# Shaping a minibinder against a DinB family protein

The target is a DinB family protein from Terrabacteria group bacterium ANGP1, possibly a single domain of it. Its site is largely helical, mixing aromatic and aliphatic side chains with charged residues and neighbouring loops. The binder has 78 residues and three helices.

Target sequence: MGRMAQEQHWDGGRSTKGAGGRMDARTFVTYMLGVSHDRLREAVDGVSETDARRVLAGRLTPIIWQVGHLALVDGIYVRRAGGDSPVPARYAELFKQGSGGEQDYPPLPEVWNVFGTTHRALIDRAGGADYQAAVDAPSYKTVGEMLMYSSYHRGYHIGKIMTLRSLLGKAVVR

Starting binder: MDDDDELDDLQQFFIFQFFEDLRAFADFLDDEQKAAMAKVLDKHERKFEDDGDFGNDFEALRSFFVEILEVFDPAEES

Predicted structure:
Amino acid sequence: MGRMAQEQHWDGGRSTKGAGGRMDARTFVTYMLGVSHDRLREAVDGVSETDARRVLAGRLTPIIWQVGHLALVDGIYVRRAGGDSPVPARYAELFKQGSGGEQDYPPLPEVWNVFGTTHRALIDRAGGADYQAAVDAPSYKTVGEMLMYSSYHRGYHIGKIMTLRSLLGKAVVR
Amino acid sequence: MDDDDELDDLQQFFIFQFFEDLRAFADFLDDEQKAAMAKVLDKHERKFEDDGDFGNDFEALRSFFVEILEVFDPAEES
Repeated sequence: MGRMAQEQHWDGGRSTKGAGGRMDARTFVTYMLGVSHDRLREAVDGVSETDARRVLAGRLTPIIWQVGHLALVDGIYVRRAGGDSPVPARYAELFKQGSGGEQDYPPLPEVWNVFGTTHRALIDRAGGADYQAAVDAPSYKTVGEMLMYSSYHRGYHIGKIMTLRSLLGKAVVR
Repeated sequence: MDDDDELDDLQQFFIFQFFEDLRAFADFLDDEQKAAMAKVLDKHERKFEDDGDFGNDFEALRSFFVEILEVFDPAEES
């Protein structure tokens, strides 16, 4: 159960707004990245190193891969949004699409810390990037579209983590 | 199968959570932006419910995200 000192940035119906008093895309993207970060934290909370590394059914990509893959891909988003990716070079081989399986993964807390550092870099780009800048990618044409997609992409892999936890027999006591 | 049903529900959980998070943010929008966002959400939520291949319909996803961007930054001069 993590506790941040500044979890209430929205003060009782008063929000941080862009110039002119209306909500802007940057505030929305920042919000969705923040919420998706918290949901990923919840999804990995309590997962042991053994469970994080398990390749279920002999083929299912493990939980630690899902977290490392999100870090790798968020690093790509940081670069495309005009920043410098903080993701270690070895992540490109460990966590690229298709790489899964049994590997010599770093410890889960290390992978989580890389994701956190990359998340903060992506938040900086969400505030400072040119959302109209072109991106040469099949799934989006501008930085703004890419940043909208980024929180959805996190949700996709959070769903996979929750599925893997269900298969591991981890009951959620609520 | 019971296991298949549970896995399907968990895989779809992120879609419901994503829309729920969007709706929570919409509570902070002014009336004009809120109305525009409500139309975008209503249109695309039905499409995602009807589309059995959520993760692979990038054209639908792009349309959704472009329309969200237009709620905040209408493209009147570009």

All structures and binding effects here are model predictions, and experiments might show otherwise. Each mutant is compared with the parent, the best design so far. Substitutions always belong to the binder, and target residues are marked as such.

## Along helices 1 and 3

Problem: Is L10K expected to enhance or reduce affinity?

Solution: It is expected to do neither. In helix 1, leucine rests against target T163. Lysine, with its long hydrocarbon stem, keeps that contact and reaches target M162, while binder D21 loses a backbone hydrogen bond to target Y31. The parent stays.

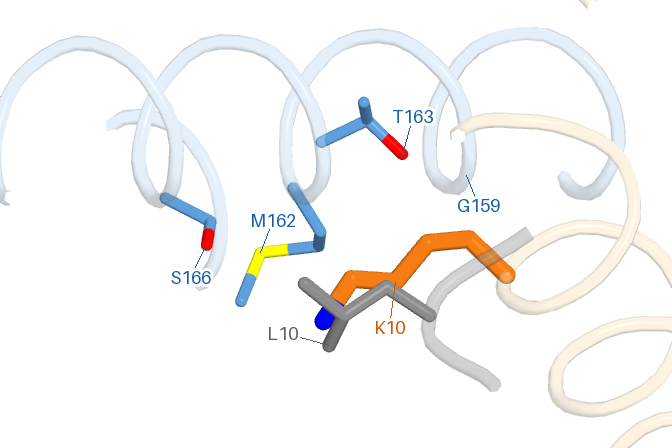
L10K near target M162 and T163, with the old side chain gray, the new one orange and target residues blue. Only one of the repeated predictions is pictured each time, with dashes for its possible hydrogen bonds; the text follows the consensus of the predictions, so the two can differ.

Problem: Suppose L22M were introduced. What would happen to binding?

Solution: It would likely improve. This helix 1 leucine touches target F28; methionine also reaches target M32, and binder M37 now meets target F28. A longer, flexible side chain probably fits this hydrophobic patch more fully. This mutant becomes the parent.

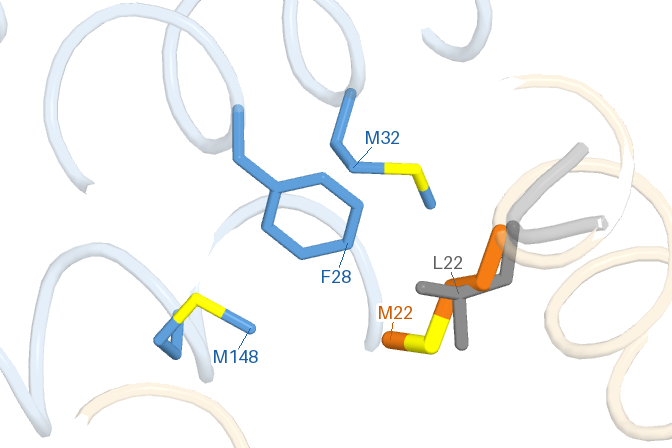
L22M with target F28, M32 and M148.

Problem: With F14D/L29Y/F65S, would the binder hold on more firmly?

Solution: No, less firmly, according to the prediction. In helix 1, aspartate gives up phenylalanine's contacts with target I158, G159 and M162. In helix 3, serine keeps target M148 and meets E145 but loses Y149 and Y152. The loop tyrosine adds target F28 to leucine's contact with M23, and the binder shifts. Lost hydrophobic coverage plausibly explains the decline, though no substitution is isolated. The parent stays.

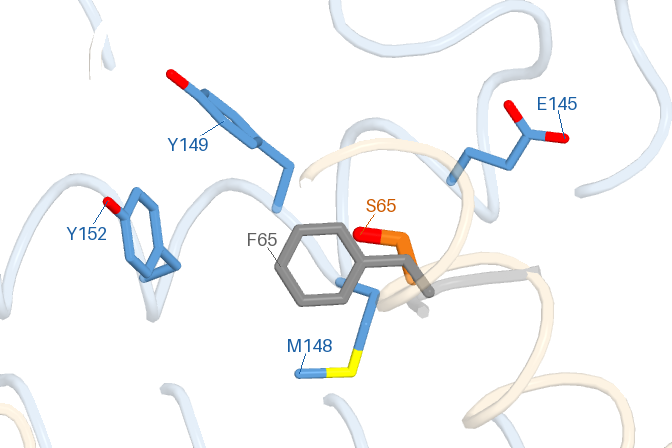
F65S with target E145, M148, Y149 and Y152.

Problem: Is predicted binding worse or better with E6R/L10A/F13R/L61K?

Solution: Neither. In helix 1, positions 6 and 10 have at most faint contacts before and after, and R13 loses phenylalanine's contact with target V173. In helix 3, position 61 trades target Y152 for Y149. These contacts seem dispensable or replaceable, and the parent stays.

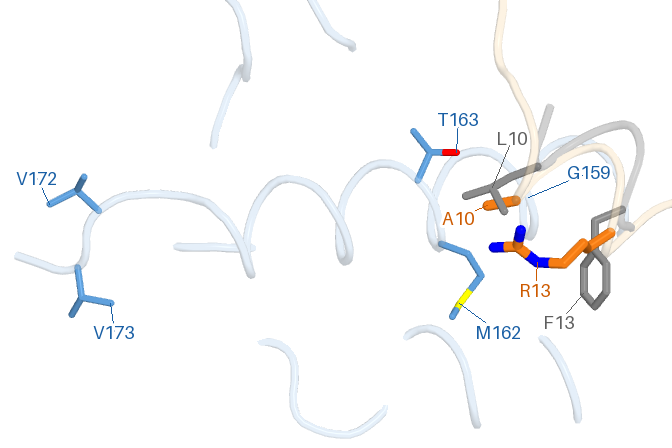
L10A and F13R near target M162, T163 and V173.

Problem: Does L10I/Q11S/D30N/F65H make a better or a worse binder?

Solution: It is predicted to stay comparable. Histidine keeps phenylalanine's contacts with target M148, Y149 and Y152, perhaps because it too is a flat ring. Neutral N30, in the loop, loses the salt bridge to target R22, while positions 10 and 11 remain marginal. The binder shifts, and its D8 gains a hydrogen bond to target Y156. Nothing is carried forward.

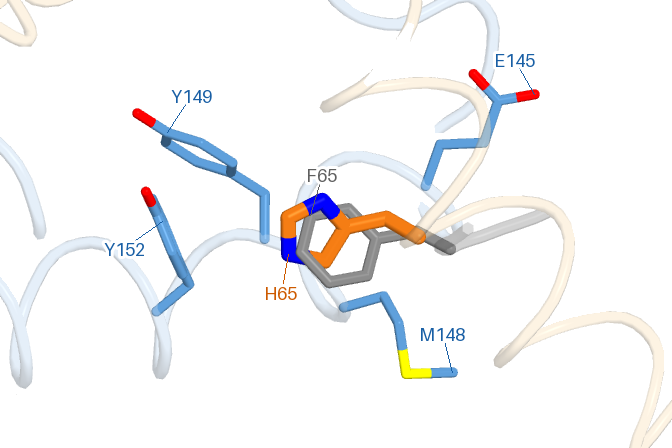
F65H with target M148, Y149 and Y152.

## The termini and the patch around target F28

Problem: Would M1I be worth keeping for binding purposes?

Solution: Not especially; computed binding barely changes. Neither side chain at the N-terminus stays in touch with the target, so the parent is retained.

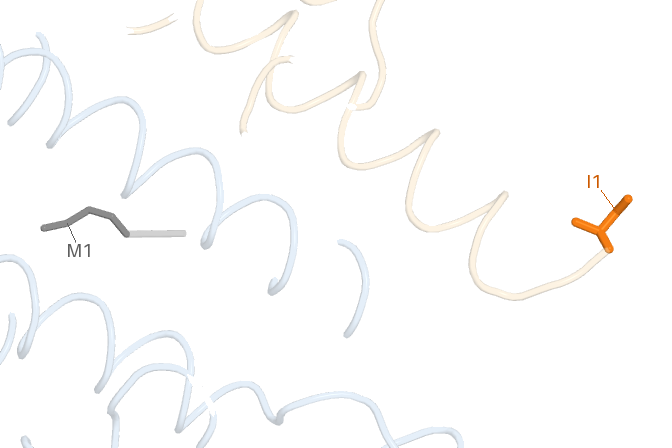
M1I, with the old binder laid onto the new pose and no target residue near enough to draw.

Problem: Is M37Y/F65M/F72W expected to raise or lower affinity?

Solution: Neither is expected. Y37 in helix 2 still touches target F28, and W72 in helix 3 still covers target M23, D24, A25 and F28, so larger rings find no new partners. M65 keeps target M148 but loses Y149 and Y152. The binder shifts, and fresh contacts from its L7 and D8 may compensate. The parent stays.

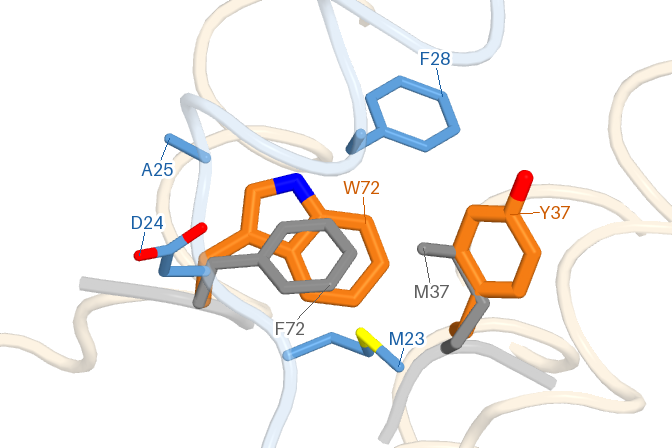
F72W and M37Y with target M23, D24, A25 and F28.

Problem: Suppose A24L were introduced. How would binding respond?

Solution: Probably with little change. Alanine and leucine at this helix 1 position both merely graze target Y31, so the added bulk seems to cover little. The parent stays.

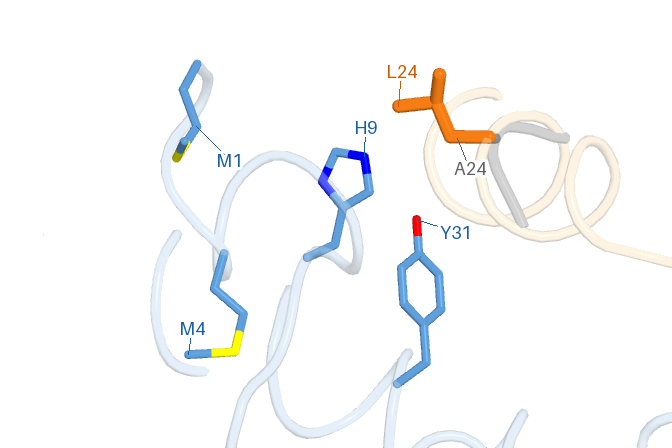
A24L near target Y31.

Problem: Would D3E/D30S/E76R give a firmer hold?

Solution: No, the modelled hold is about the same. At the start of helix 1, the longer glutamate forms a salt bridge with target R59, where aspartate had no lasting partner. However, S30 loses the bridge to target R22, and R76 in the tail loses a hydrogen bond to target Q132. Gains and losses may cancel, and the parent stays.

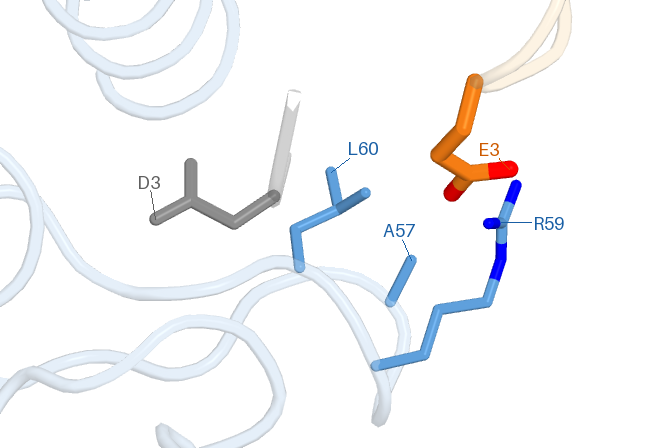
D3E near target A57, R59 and L60, with the old binder laid onto the new pose.

Problem: Is computed binding worse or better with F13Y/I15Y/A24I?

Solution: It is essentially unchanged. In helix 1, Y13 loses the contact with target V173, Y15 loses a faint one with target Y152, and I24 only brushes target Y31, as alanine did. Larger side chains add no contacts here, and the parent stays.

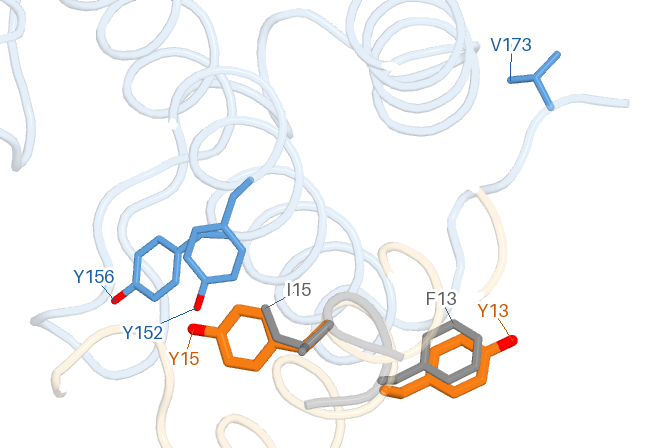
F13Y and I15Y near target Y152, Y156 and V173.

## Aromatic contacts and the charged rim

Problem: Does D3F/F18Q/F28Q/F58P make a better or a worse binder?

Solution: A better one, by prediction. In helix 1, F3 settles against target A57, L60 and L167, a hydrophobic patch that aspartate left unused. Q18 exchanges phenylalanine's contacts with target M32, S151 and Y152 for a hydrogen bond to the S151 backbone, and Q28 lets go of target W10. In helix 3, proline sits against target P138 and S139, which phenylalanine only skimmed. The new contacts may outweigh the lost ones, but credit belongs to the set. This mutant becomes the parent.

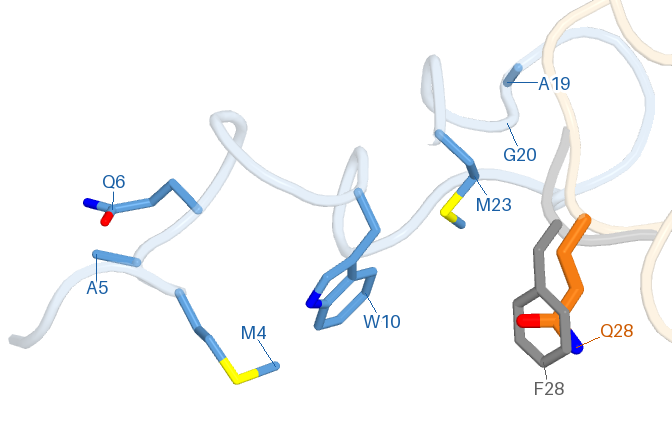
Binder F28Q near target W10, G20 and M23.

Problem: Would L7N/F14L/F25L/F65I be worth adopting?

Solution: Not especially; predicted binding hardly moves. In helix 1, N7 leaves target T163, and L14 loses target I158, G159 and M162. L25 drops target T27 but keeps M23, F28 and Y31, while I65 in helix 3 trades target Y152 for E145. Aliphatic side chains apparently preserve enough hydrophobic coverage. The parent stays.

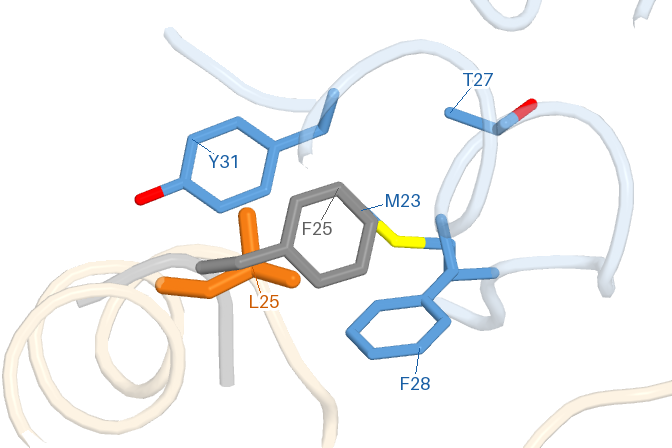
F25L with target M23, T27, F28 and Y31.

Problem: Is F14H/E32R/Q33V/R62E expected to enhance or reduce affinity?

Solution: It is expected to reduce it. In helix 2, R32 loses the salt bridge to target R22, and V33 loses both its contact with R22 and a hydrogen bond to the target M23 backbone. Binder D30's bridge to R22 also disappears. In helix 3, E62 replaces a salt bridge to target E145 with like charges side by side, while H14 loses target I158. The charge reversals are plausible culprits, though neither is tested alone. The parent stays.

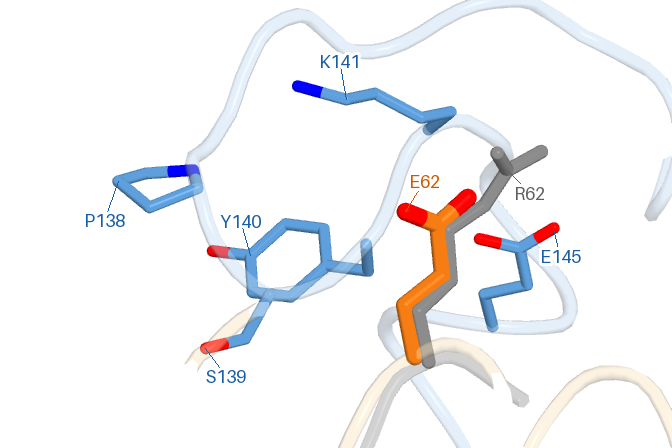
R62E with target S139, Y140, K141 and E145.

## From target Y152 toward L167

Problem: Suppose F14V/I15L/L61I were introduced. What would binding do?

Solution: It would likely improve. V14 keeps target I158 and meets G155 in place of G159 and M162. L15 retains target Y152, and I61 adds target Y149 to its Y152 contact. Binder L10 and F13 now reach target M162, and F3 reaches target T163. The compact valine may let helix 1 settle better against the target's glycines, although the three substitutions cannot be separated. This mutant becomes the parent.

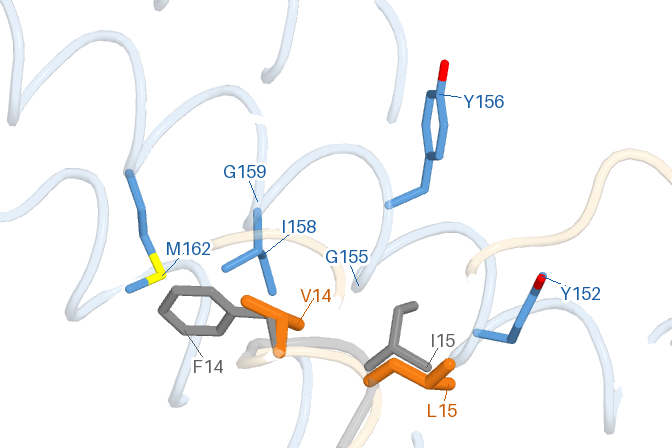
F14V and I15L with target Y152, G155, I158 and M162.

Problem: With G55I, would the binder grip more firmly?

Solution: No, about as firmly in the model. The loop glycine's backbone hydrogen bond to target Y152 gives way to an isoleucine contact with target Y156, and binder F54 loses both tyrosines. This looks like an even exchange, so the parent stays.

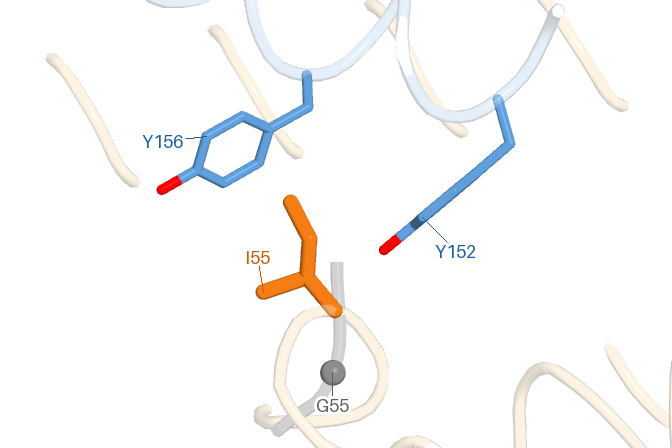
G55I with target Y152 and Y156.

Problem: Is predicted binding worse or better with V14I/F54Y/P58Y/R62V?

Solution: Worse. V62 keeps only target S139, losing Y140, K141 and the salt bridge to E145. In the loop, Y54 loses target Y152, G155 and Y156. I14 adds target M162, and Y58 gives up target P138 while hydrogen-bonding to S139. The losses at 54 and 62 probably outweigh these gains, and the parent stays.

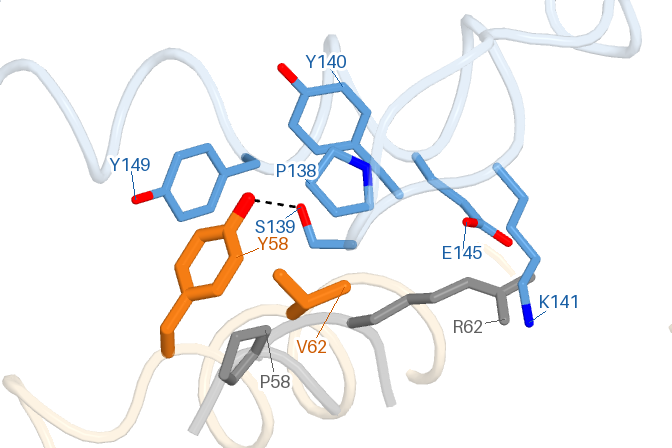
R62V and P58Y with target P138, S139, Y140, K141 and E145.

Problem: Does F3I/E6L/Q11I/A24E make a better or a worse binder?

Solution: Neither; it is modelled as comparable. Along helix 1, I3 keeps target L60 and L167 but loses T163. L6 and I11 maintain nonpolar contacts while forfeiting hydrogen bonds to target S166 and the Y156 backbone, respectively. E24 still only grazes target Y31. A new salt bridge from binder D4 to target R59 may offset the losses. The parent stays.

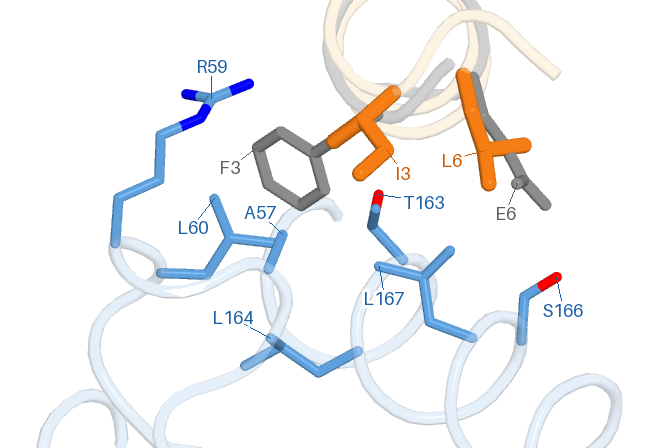
F3I and E6L with target L60, T163, S166 and L167.

## The whole interface

The best design is the F14V/I15L/L61I mutant, which also inherits L22M and D3F/F18Q/F28Q/F58P. It is predicted to bind far better than the starting design, with a confidently modelled interface.

Final binder: MDFDDELDDLQQFVLFQQFEDMRAFADQLDDEQKAAMAKVLDKHERKFEDDGDFGNDPEAIRSFFVEILEVFDPAEES

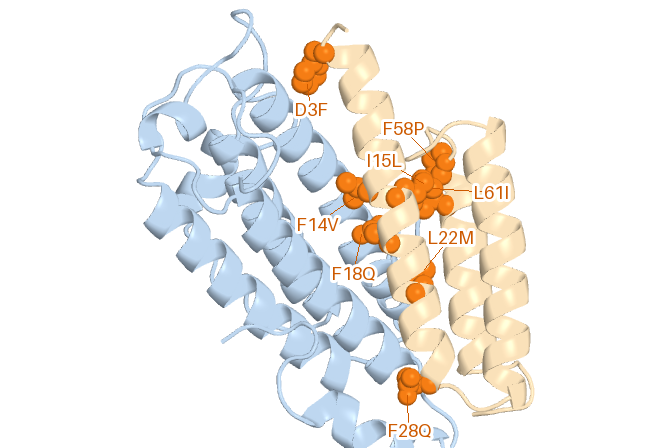
The final complex, with the target pale blue, the binder pale orange and side chains that differ from the start as orange spheres.

The predictions favor broad hydrophobic coverage. Binder M22, F25 and F72 surround target F28, with methionine at 22 the only gain traced to a single substitution. Binder L15, F54, I61 and F65 gather around target Y152, while I68 and L69 cover target M148. Phenylalanine or isoleucine at 3 suits target L60 and L167, and compact valine at 14 suits target G155 and I158. Not every position needs a ring: the favored design has glutamine at 18 and 28, and proline at 58.

At the rim, the predictions favor complementary polar partners: binder R62 for target E145, and binder E32 and Q33 for target R22 and M23. Judging from combined substitutions, they disfavor replacing R62, reversing the charge at 32, and putting polar residues at 14 or serine at 65. Extra bulk at 24 brings no predicted benefit.